The starting design was a 120-residue nanobody (VHH) modelled against a DUF1811 family protein from Virgibacillus. All structures and changes in binding described here came from computation, not measurement.

Target sequence: MAHPYKRYSIEQLQAEEELLREKLQKAEALGQRNYIAVHRRKIEIVRSYMLDASAFRPGDMRELKEDHEHYFKIDEVSGVVAWGHRIHKGNHETSGEREAVLLDLLGEKSK

Starting binder: QVQLQESGGGLVQAGGSLRLSCAASGSIFDINFMDWDRQAPGKQRELVATIIIFFPAIYADSVKGRFTISRDNAKNTVYLQMNSLKPEDTAVYYCNATGFPDPGGQGDYWGQGTQVTVSS

Folding the sequences together gives this model.
């Protein structure tokens, strides 16, 4: 599947992020909860296209920006997402089903 | 230049169904960020449904379980299947595409809207 952001420069992606942040700011000011969720997700996708996907490797254990109780163990990187499983930090059990996480939502490697 | 064309609106009795289509044409375009919004007279525009790659669709609470957003990437078309329609669903429905076709462009495109009227 072709992703449209692959055809854009960093400058174009930054301009897109700026537009989306203006929309997000307006939605926040008006308390429009569903618009907030949509614009935040779009920003995460745009930012994921700005990242170097090769820095994310199968086998990585990564922090999650929005879940402090789990690591994310990567088993595959595809486009702007990493596929894998959440691993509970306290007991190291795999939590839930295999899922995709946007690269922008991954933090530092745990090791 | 991106152009959005909605279709499928009309008059329907309560309990009925309609399927809206939003076809995108023009220069470079990807439907991964296409939304359906609606606005009734005298009311705020509200998000109805959005389709985002790799993630569950987002729906307004008032339409969950009744409406389904889907896409056909080969046709650059997004659909809104509306079942169990209620008079409260009466509105102009707009298709929105955010973010894509031109370097430095505005990145925010709307169709002209399609009227949905649900009679009791």
């Amino acid at each position: 599947m072709a992703h449209p952001y692959k055809r854009y420069s960093i400058e174009q992606l930054q301009a897109e992020e700026e537009l989306l942040r203006e929309k997000l700011q307006k939605a926040e000011a008006l308390g429009q909860r569903n618009y907030i969720a949509v614009h935040r997700r779009k920003i995460e996708i745009v930012r994921s296209y700005m990242l170097d996907a090769s820095a994310f490797r199968p086998g990585d254990m990564r922090e999650l920006k929005e879940d402090h109780e789990h690591y994310f163990k990567i088993d595959e990187v595809s486009g702007v997402v990493a596929w894998g499983h959440r691993i509970h930090k306290g007991n190291h059990e795999t939590s839930g089903e295999r899922e995709a996480v946007l690269l922008d939502l991954l933090g530092e490697k745990s090791k | 230049q991106v152009q959005l064309q909605e279709s499928g609106g009309g008059l329907v009795q309560a309990g009925g169904s309609l399927r809206l289509s939003c076809a995108a044409s023009g220069s470079i375009f990807d439907i991964n960020f296409m939304d359906w919004d609606r606005q009734a007279p005298g009311k705020q525009r509200e998000l109805v449904a959005t389709i985002i790659i790799f993630f569950p669709a987002i729906y307004a609470d008032s339409v969950k379980g009744r409406f389904t957003i889907s896409r056909d990437n080969a046709k650059n078309t997004v659909y809104l299947q509306m079942n169990s329609l209620k008079p409260e669903d009466t509105a102009v429905y707009y298709c929105n595409a955010t973010g894509f076709p031109d370097p430095g462009g505005q990145g925010d495109y709307w169709g002209q809207g399609t009227q949905v009227t649900v009679s009791s």

Residues are numbered sequentially along each chain, not by an antibody scheme. The binder sat on a mostly helical surface. In CDR1, Asp30 lay against target Pro4, Phe33 covered target Lys42 and Ile45, and Asp35 formed a salt bridge with that lysine. In CDR2, Thr50, Ile52 and Ile58 lined target Val38, Arg41 and Ile45, while Phe54 and Phe55 reached the target's strand residues Val81 and Leu102. In CDR3, Phe100 met target Tyr8 and Asp108 paired with target Lys23. Framework residues Asp37 and Leu47 both hydrogen-bonded to target Tyr35.

Each mutant was built from the running best, initially this design, and compared with it.

## Mutant 1: Phe55Met/Pro101Phe

Binder Phe55 rested on target Arg41 and Leu102, and Pro101 grazed target Tyr8. Predicted binding stayed about the same, and the pair was not kept. Met55 preserved both contacts, apparently an adequate hydrophobic substitute. Phe101 gained packing and a backbone hydrogen bond with target Tyr8, to no evident net benefit.

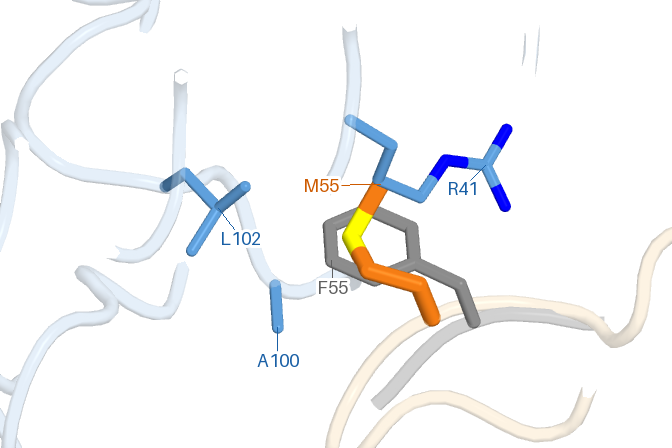
Phe55Met near target Arg41, Ala100 and Leu102, with the old side chain gray, the new one orange and target residues blue. These views use one predicted model apiece and draw its polar contacts as dashes; the discussion ignores those that don't recur across predictions.

## Mutant 2: Asp35Glu/Ile52Gly

Binder Asp35 held the salt bridge to target Lys42, and Ile52 lay across target Arg41 and Ile45. The substitutions were predicted to diminish binding and were dropped. No reliable pose emerged. Glycine may have left a cavity against the helix, or the longer glutamate may have misplaced the charge.

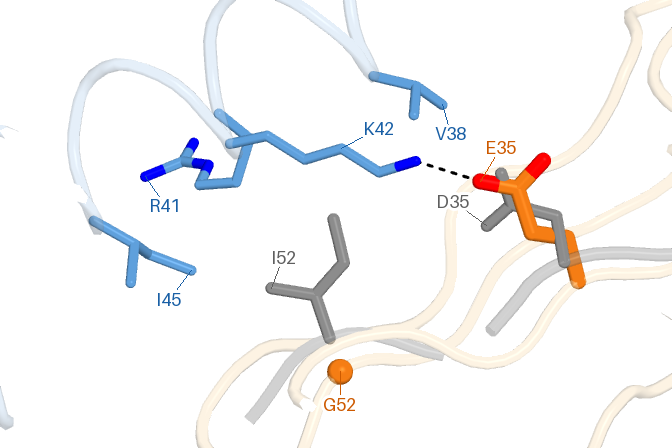
Asp35Glu/Ile52Gly beside target Val38, Arg41, Lys42 and Ile45.

## Mutant 3: Phe55Gln/Gly107Leu

This mutant replaced the ring on target Arg41 and Leu102 and a glycine that brushed target Leu19. Computed binding hardly moved, so the starting design stayed. Gln55 only skimmed target Val80 and Val81, but Leu107 met target Ala15, and binder Arg45 gained a backbone hydrogen bond to target Gln32. Gains and losses may have cancelled.

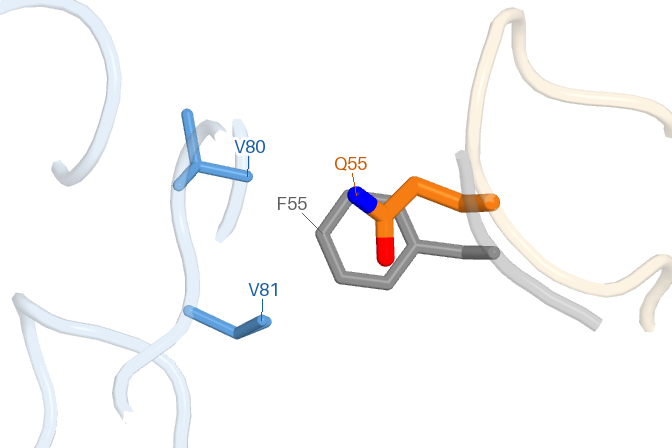
Phe55Gln near target Val80 and Val81, with the old binder laid onto the new pose.

## Mutant 4: Asp30Thr/Ile53Pro

Binder Asp30 leaned on target Pro4, while Ile53 scarcely reached target Ile45. Together the substitutions were predicted to boost binding, and this mutant became the running best. Neither new residue held a steady target contact, so contacts did not explain the gain. Proline restricts the backbone and may have steadied CDR2, but its effect was not isolated.

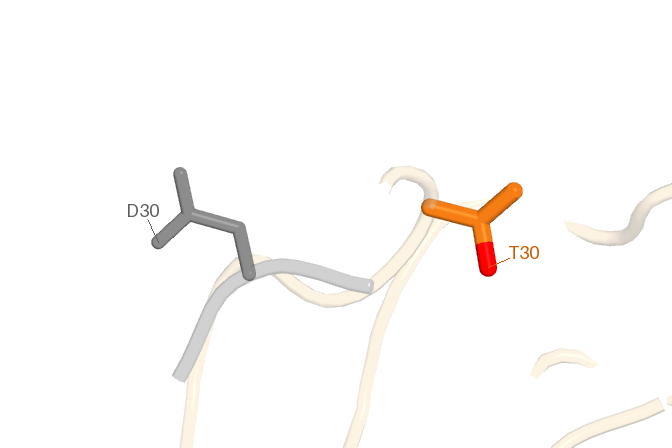
Asp30Thr, with the old binder laid onto the new pose and no target residue close enough to draw.

## Mutant 5: Phe33Leu/Tyr59Phe

In the running best, Phe33 nestled against target Lys42, Ile45 and Val46, and Tyr59 lightly touched target Asn34. Diminished binding was predicted, and the mutant was set aside. It could not be placed with confidence. Leucine probably covered the patch less fully than a ring, although losing the tyrosine hydroxyl could also have mattered.

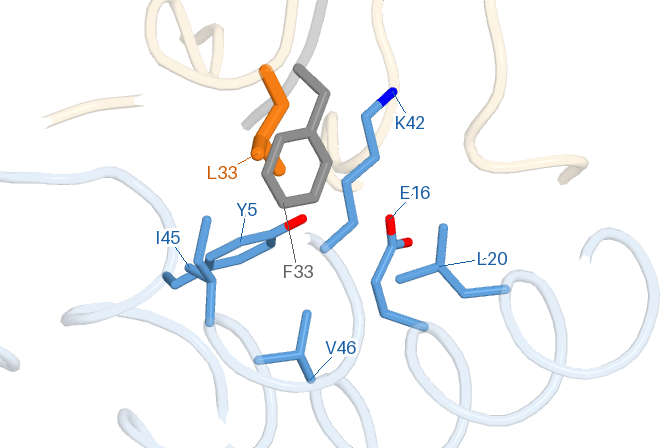
Phe33Leu among target residues including Lys42, Ile45 and Val46.

## Mutant 6: Phe33Arg/Phe100Leu

Two binder rings were exchanged: Phe33, on target Lys42, Ile45 and Val46, and Phe100, on target Tyr8, Gln12 and Glu16. The pair was predicted to diminish binding sharply and was discarded. There was no dependable pose to inspect. A positive charge beside target Lys42, in a largely nonpolar patch, was a plausible cause, perhaps compounded by the smaller Leu100.

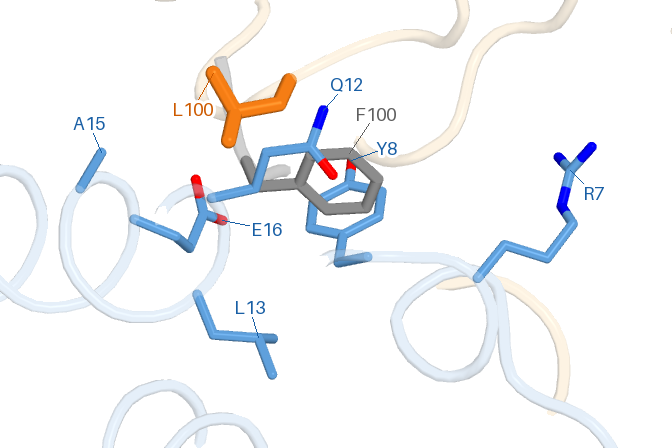
Phe100Leu with nearby target residues including Tyr8, Gln12 and Glu16.

## Mutant 7: Phe33Trp/Gly107Ala

Binder Phe33 again started on target Lys42, Ile45 and Val46, with Gly107 at the edge of target Leu19. Modelled binding diminished, leaving the running best in place. Trp33 kept target Lys42 and Ile45 and traded Val46 for His3 and Tyr5, while Ala107 found no lasting partner. The larger ring may have fitted awkwardly among its existing neighbours, though the alanine could not be ruled out.

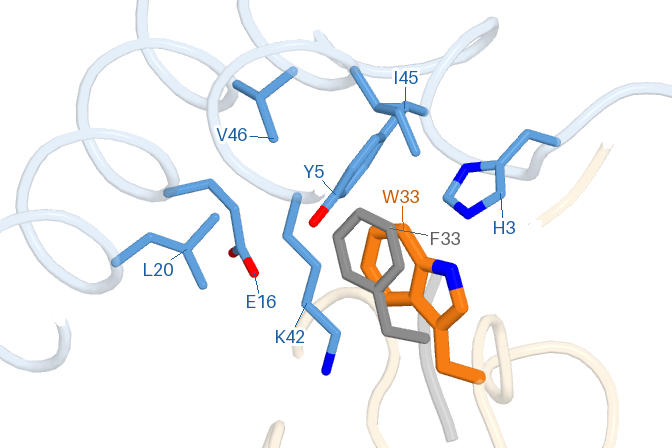
Phe33Trp amid target residues including His3, Tyr5, Lys42 and Ile45.

## Mutant 8: Phe29Gly/Phe54Ser

Binder Phe29 had no stable target contact, whereas Phe54 sat on target Val81. The prediction was essentially unchanged, and neither substitution was retained. Gly29 made a backbone hydrogen bond to target Tyr8, and Ser54 grazed target Met1 and His3. Either the rings contributed little or the new bond offset their loss.

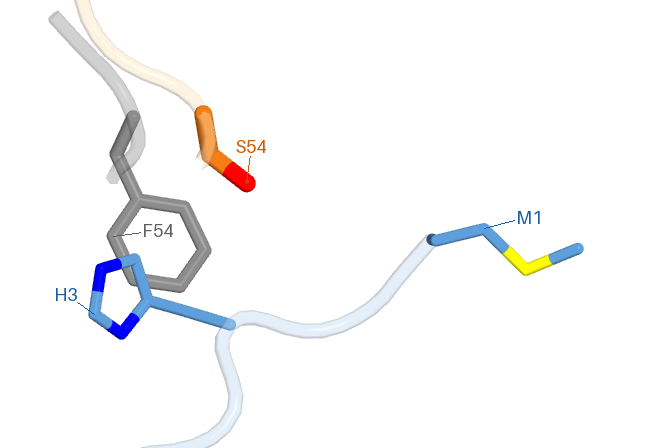
Phe54Ser near target Met1 and His3, with the old binder superimposed on the new pose.

## Mutant 9: Gly99Asn/Gly107Arg

Both CDR3 glycines skirted target Leu19, and Gly99 also brushed target Glu16. Giving them side chains was predicted to diminish binding, so the glycines stayed. Asn99 made only faint contact with target Glu16, while Arg107 settled on target Leu19. These contacts did not explain the loss; position 99 may need glycine's backbone freedom.

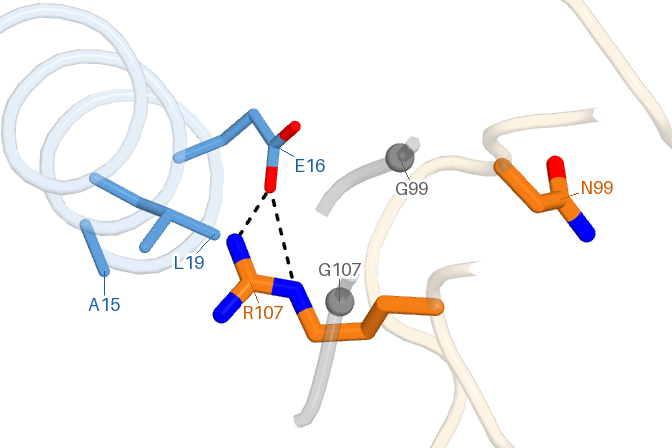
Gly99Asn/Gly107Arg alongside target Ala15, Glu16 and Leu19.

## Mutant 10: Phe33Leu/Ile52His

Binder Phe33 and Ile52 shared target Ile45, the former also touching target Lys42 and Val46 and the latter target Arg41. Predicted binding fell steeply, and the mutant was rejected. Its pose was uncertain. The loss exceeded that of Phe33Leu/Tyr59Phe, suggesting that a polar histidine suited this stretch of helix poorly.

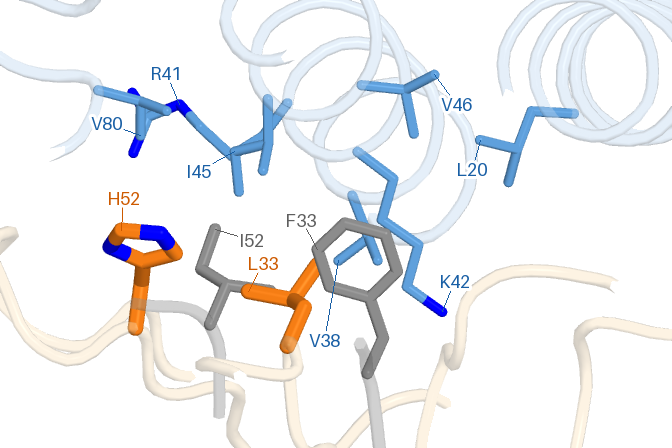
Phe33Leu/Ile52His facing target residues including Arg41, Lys42, Ile45 and Val46.

## Mutant 11: Phe55Glu/Tyr59Gln

Binder Phe55 contacted target Arg41, Ile45 and Leu102, and Tyr59 just reached target Asn34. Binding was predicted to hold level, and the running best stood. Glu55 lay against target Arg41 and formed a salt bridge with it, while Gln59 had no steady contact. Charge pairing seemed to compensate for lost hydrophobic packing.

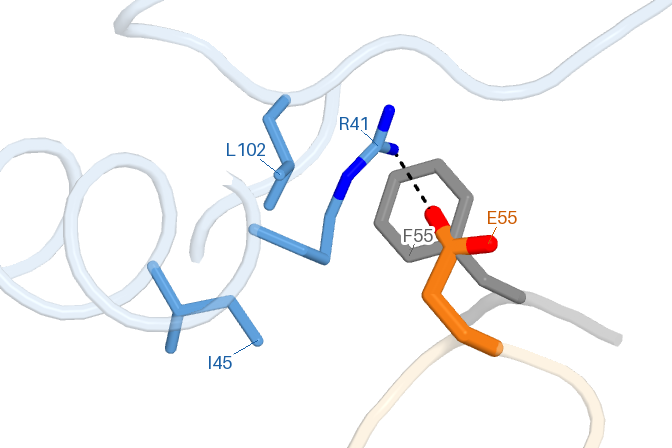
Phe55Glu next to target Arg41, Ile45 and Leu102.

## Mutant 12: Phe54Tyr/Gly107Leu

Before substitution, binder Phe54 rested on target Val81 and Gly107 skimmed target Leu19. No appreciable change in binding was computed, so the pair was left behind. Tyr54 touched target His3, Val80 and Val81 and hydrogen-bonded to the histidine, and Leu107 again found target Ala15. These additions may have been too peripheral to matter.

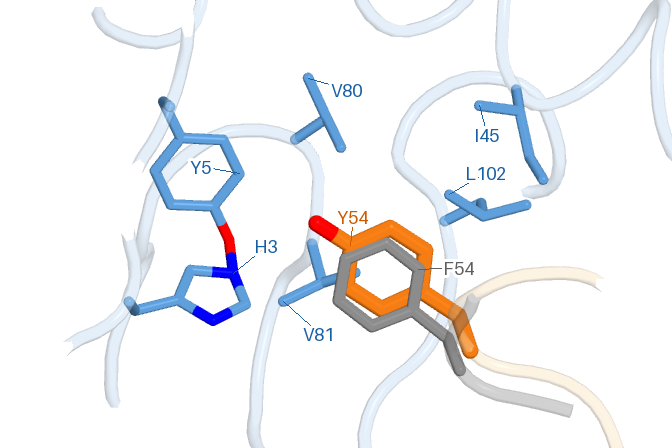
Phe54Tyr with surrounding target residues including His3, Val80 and Val81.

## Mutant 13: Pro101Phe/Gly107Glu

Binder Pro101 now lay on target Ala15, with Gly107 marginally touching target Leu19. Predicted binding was again similar, and nothing was carried forward. Phe101 lacked a steady contact and Glu107 only grazed target Leu19. Elsewhere, binder Phe100 gained a backbone hydrogen bond to target Tyr8 and Gln106 met target Leu19, suggesting that CDR3 had adjusted.

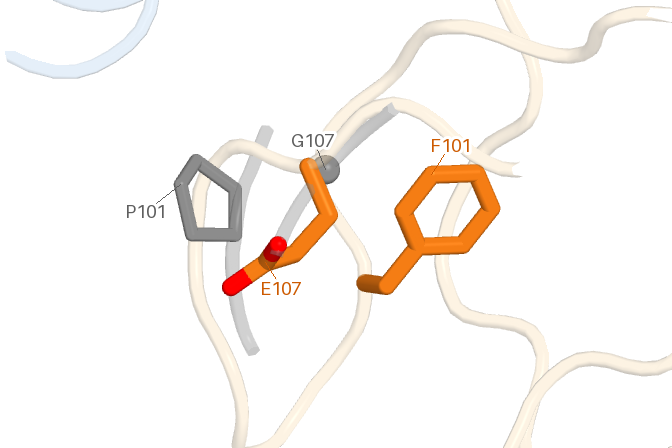
Pro101Phe/Gly107Glu, with the old binder overlaid on the new pose and no target residue near enough to show.

## Mutant 14: Ile52Phe/Ile58Asn

Binder Ile52 spanned target Arg41 and Ile45, and Ile58 sat against target Val38. The pair was predicted to boost binding and joined the running best. Phe52 kept both contacts and extended to target Val38. Asn58 stayed on that valine and added a hydrogen bond to target Asn34. Broader coverage of the helix and the new polar contact could each have helped.

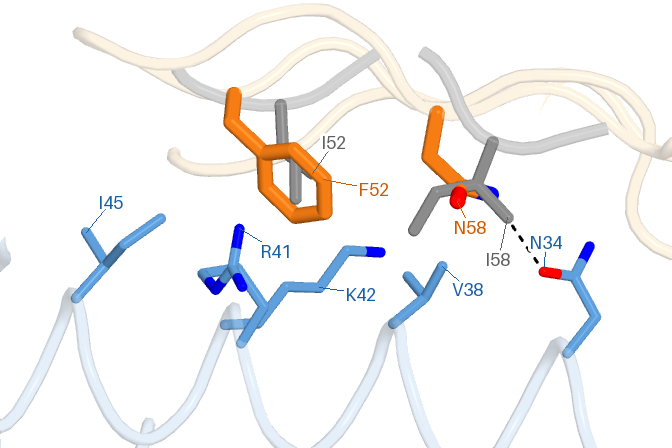
Ile52Phe/Ile58Asn along target Asn34, Val38, Arg41, Lys42 and Ile45.

## Mutant 15: Phe100Trp/Asp108Trp

Binder Phe100 touched target Tyr8, Gln12 and Glu16, while Asp108 lay by target Leu19 and formed a salt bridge with target Lys23. The two tryptophans were predicted to diminish binding and were not adopted. Both kept the old packing partners, and Trp100 added target Ala15, but the salt bridge vanished. Binder Thr30 gained target Pro4, and Phe54 lost target Val80. Extra bulk probably failed to repay the missing charge pair.

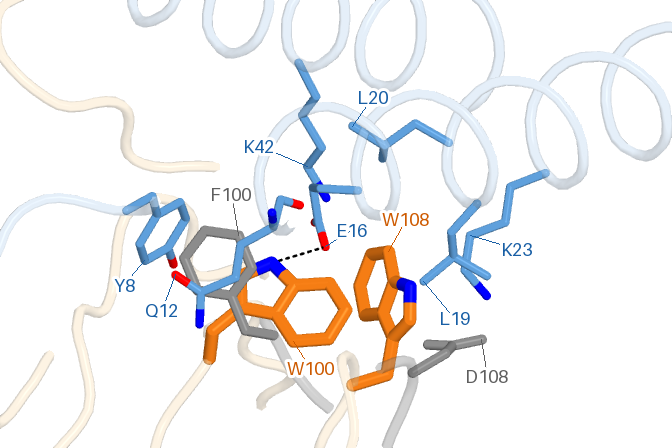
Phe100Trp/Asp108Trp near target residues including Tyr8, Gln12, Leu19 and Lys23.

## Mutant 16: Thr50Asp/Phe52Asp

Binder Thr50 and Phe52 both covered target Val38, and the ring also reached target Arg41 and Ile45. Greatly diminished binding was predicted, and the running best was retained. No trustworthy pose was found. Burying two neighbouring carboxylates against nonpolar side chains would probably be costly, even with target Arg41 and Lys42 nearby.

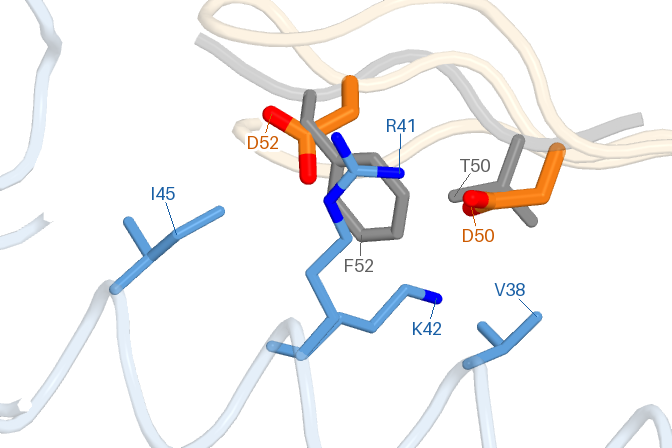
Thr50Asp/Phe52Asp opposite target Val38, Arg41, Lys42 and Ile45.

## Mutant 17: Thr50Ser/Pro53Ala

Binder Thr50 abutted target Val38, and Pro53 brushed target Ile45 and Tyr49. Trimming both left computed binding much as it was, and neither substitution was kept. Ser50 still met target Val38, and Ala53 grazed target His3. Binder Asp61 gained a salt bridge to target Arg33, while Phe54 lost target Val80. Neither the threonine methyl nor the proline ring appeared essential.

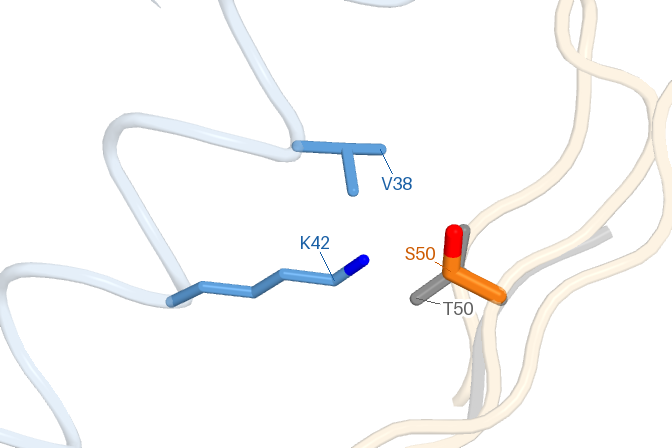
Thr50Ser beside target Val38 and Lys42.

## Mutant 18: Asn32Ala/Phe33Trp

Binder Asn32 hydrogen-bonded to target Tyr5 and Glu16, next to Phe33 on target Lys42, Ile45 and Val46. A boost in binding was predicted, making this the running best. Ala32 tucked against target Pro4 and Tyr5. Trp33 contacted target His3, Tyr5, Lys42 and Ile45, with a hydrogen bond to the tyrosine that mutant 7 had lacked.

Binder Thr30, Arg45 and Pro53 gained contacts with target Pro4, Gln32 and His3, respectively. Phe52 lost its packing on target Ile45, as did Phe100 on target Tyr8 and Gln12. Since Phe33Trp/Gly107Ala had diminished predicted binding, tryptophan's value seemed to depend on context: shrinking residue 32 may have given it room and freed target Tyr5 to bond with it. Neither substitution was tested alone.

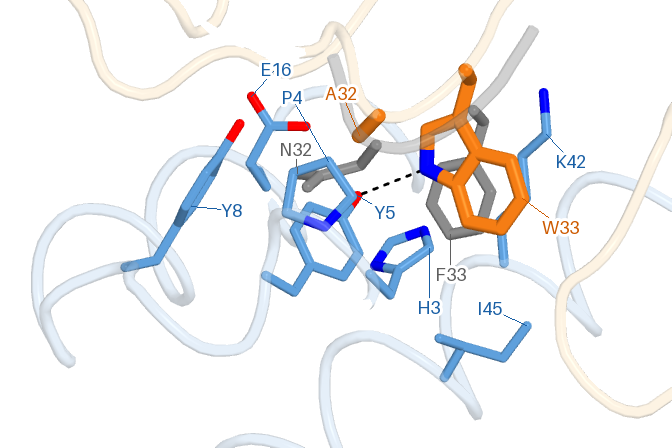
Asn32Ala/Phe33Trp among target residues including His3, Pro4, Tyr5, Lys42 and Ile45.

## Mutant 19: Thr30Asp/Phe54Ser

Binder Thr30 lay on target Pro4, and Phe54 on target Val80 and Val81. Predicted binding barely shifted, so the running best remained. Asp30 formed a salt bridge with target Arg7, plus packing and a backbone hydrogen bond with target Tyr8, while Ser54 had no steady partner. Other contacts were exchanged, with binder Phe52 regaining target Ile45 and Gly99 losing its backbone bond to target Tyr8, and the changes probably balanced.

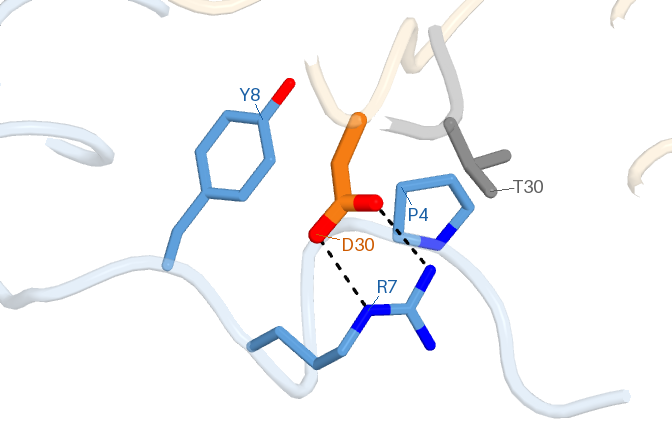
Thr30Asp near target Pro4, Arg7 and Tyr8, with the old binder laid onto the new pose.

## The final design

The overall best was mutant 18, carrying Asp30Thr/Asn32Ala/Phe33Trp/Ile52Phe/Ile53Pro/Ile58Asn. It was predicted to bind far better than the starting design, and its interface was modelled with confidence.

Final binder: QVQLQESGGGLVQAGGSLRLSCAASGSIFTIAWMDWDRQAPGKQRELVATIFPFFPANYADSVKGRFTISRDNAKNTVYLQMNSLKPEDTAVYYCNATGFPDPGGQGDYWGQGTQVTVSS

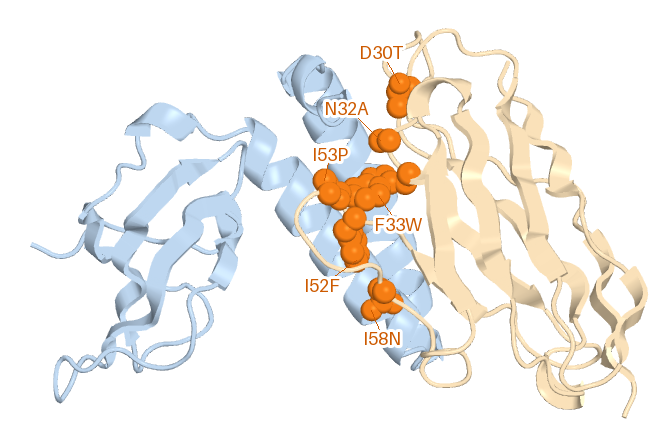
The whole final complex, with the target pale blue, the binder pale orange and side chains that differ from the start as orange spheres.

## What the target wants from a binder

The predictions favored broad nonpolar coverage of the target helix bearing Val38, Arg41, Lys42 and Ile45. On the binder, that meant aromatic rings at 33 and 52 and a small uncharged residue at 50. Trp33 was favored alongside Ala32, where it could hydrogen-bond to target Tyr5, and Phe52 alongside Asn58, which bonded to target Asn34.

Around that core, the best model kept the salt bridges from binder Asp35 to target Lys42 and from Asp108 to target Lys23. Framework Asp37 and Leu47, never varied, held target Tyr35, and Gly99 and Phe100 made backbone hydrogen bonds with target Tyr8. Binder positions 30, 54, 55 and 101 tolerated quite different side chains, and extra contacts there were no guarantee of stronger predicted binding.

The predictions disfavored mutants with leucine or arginine at binder position 33, or glycine, histidine or aspartate at 52. They also disfavored those that replaced Asp35, Gly99, Phe100 or Asp108. Because substitutions always came in pairs, these preferences at single positions remain inferences.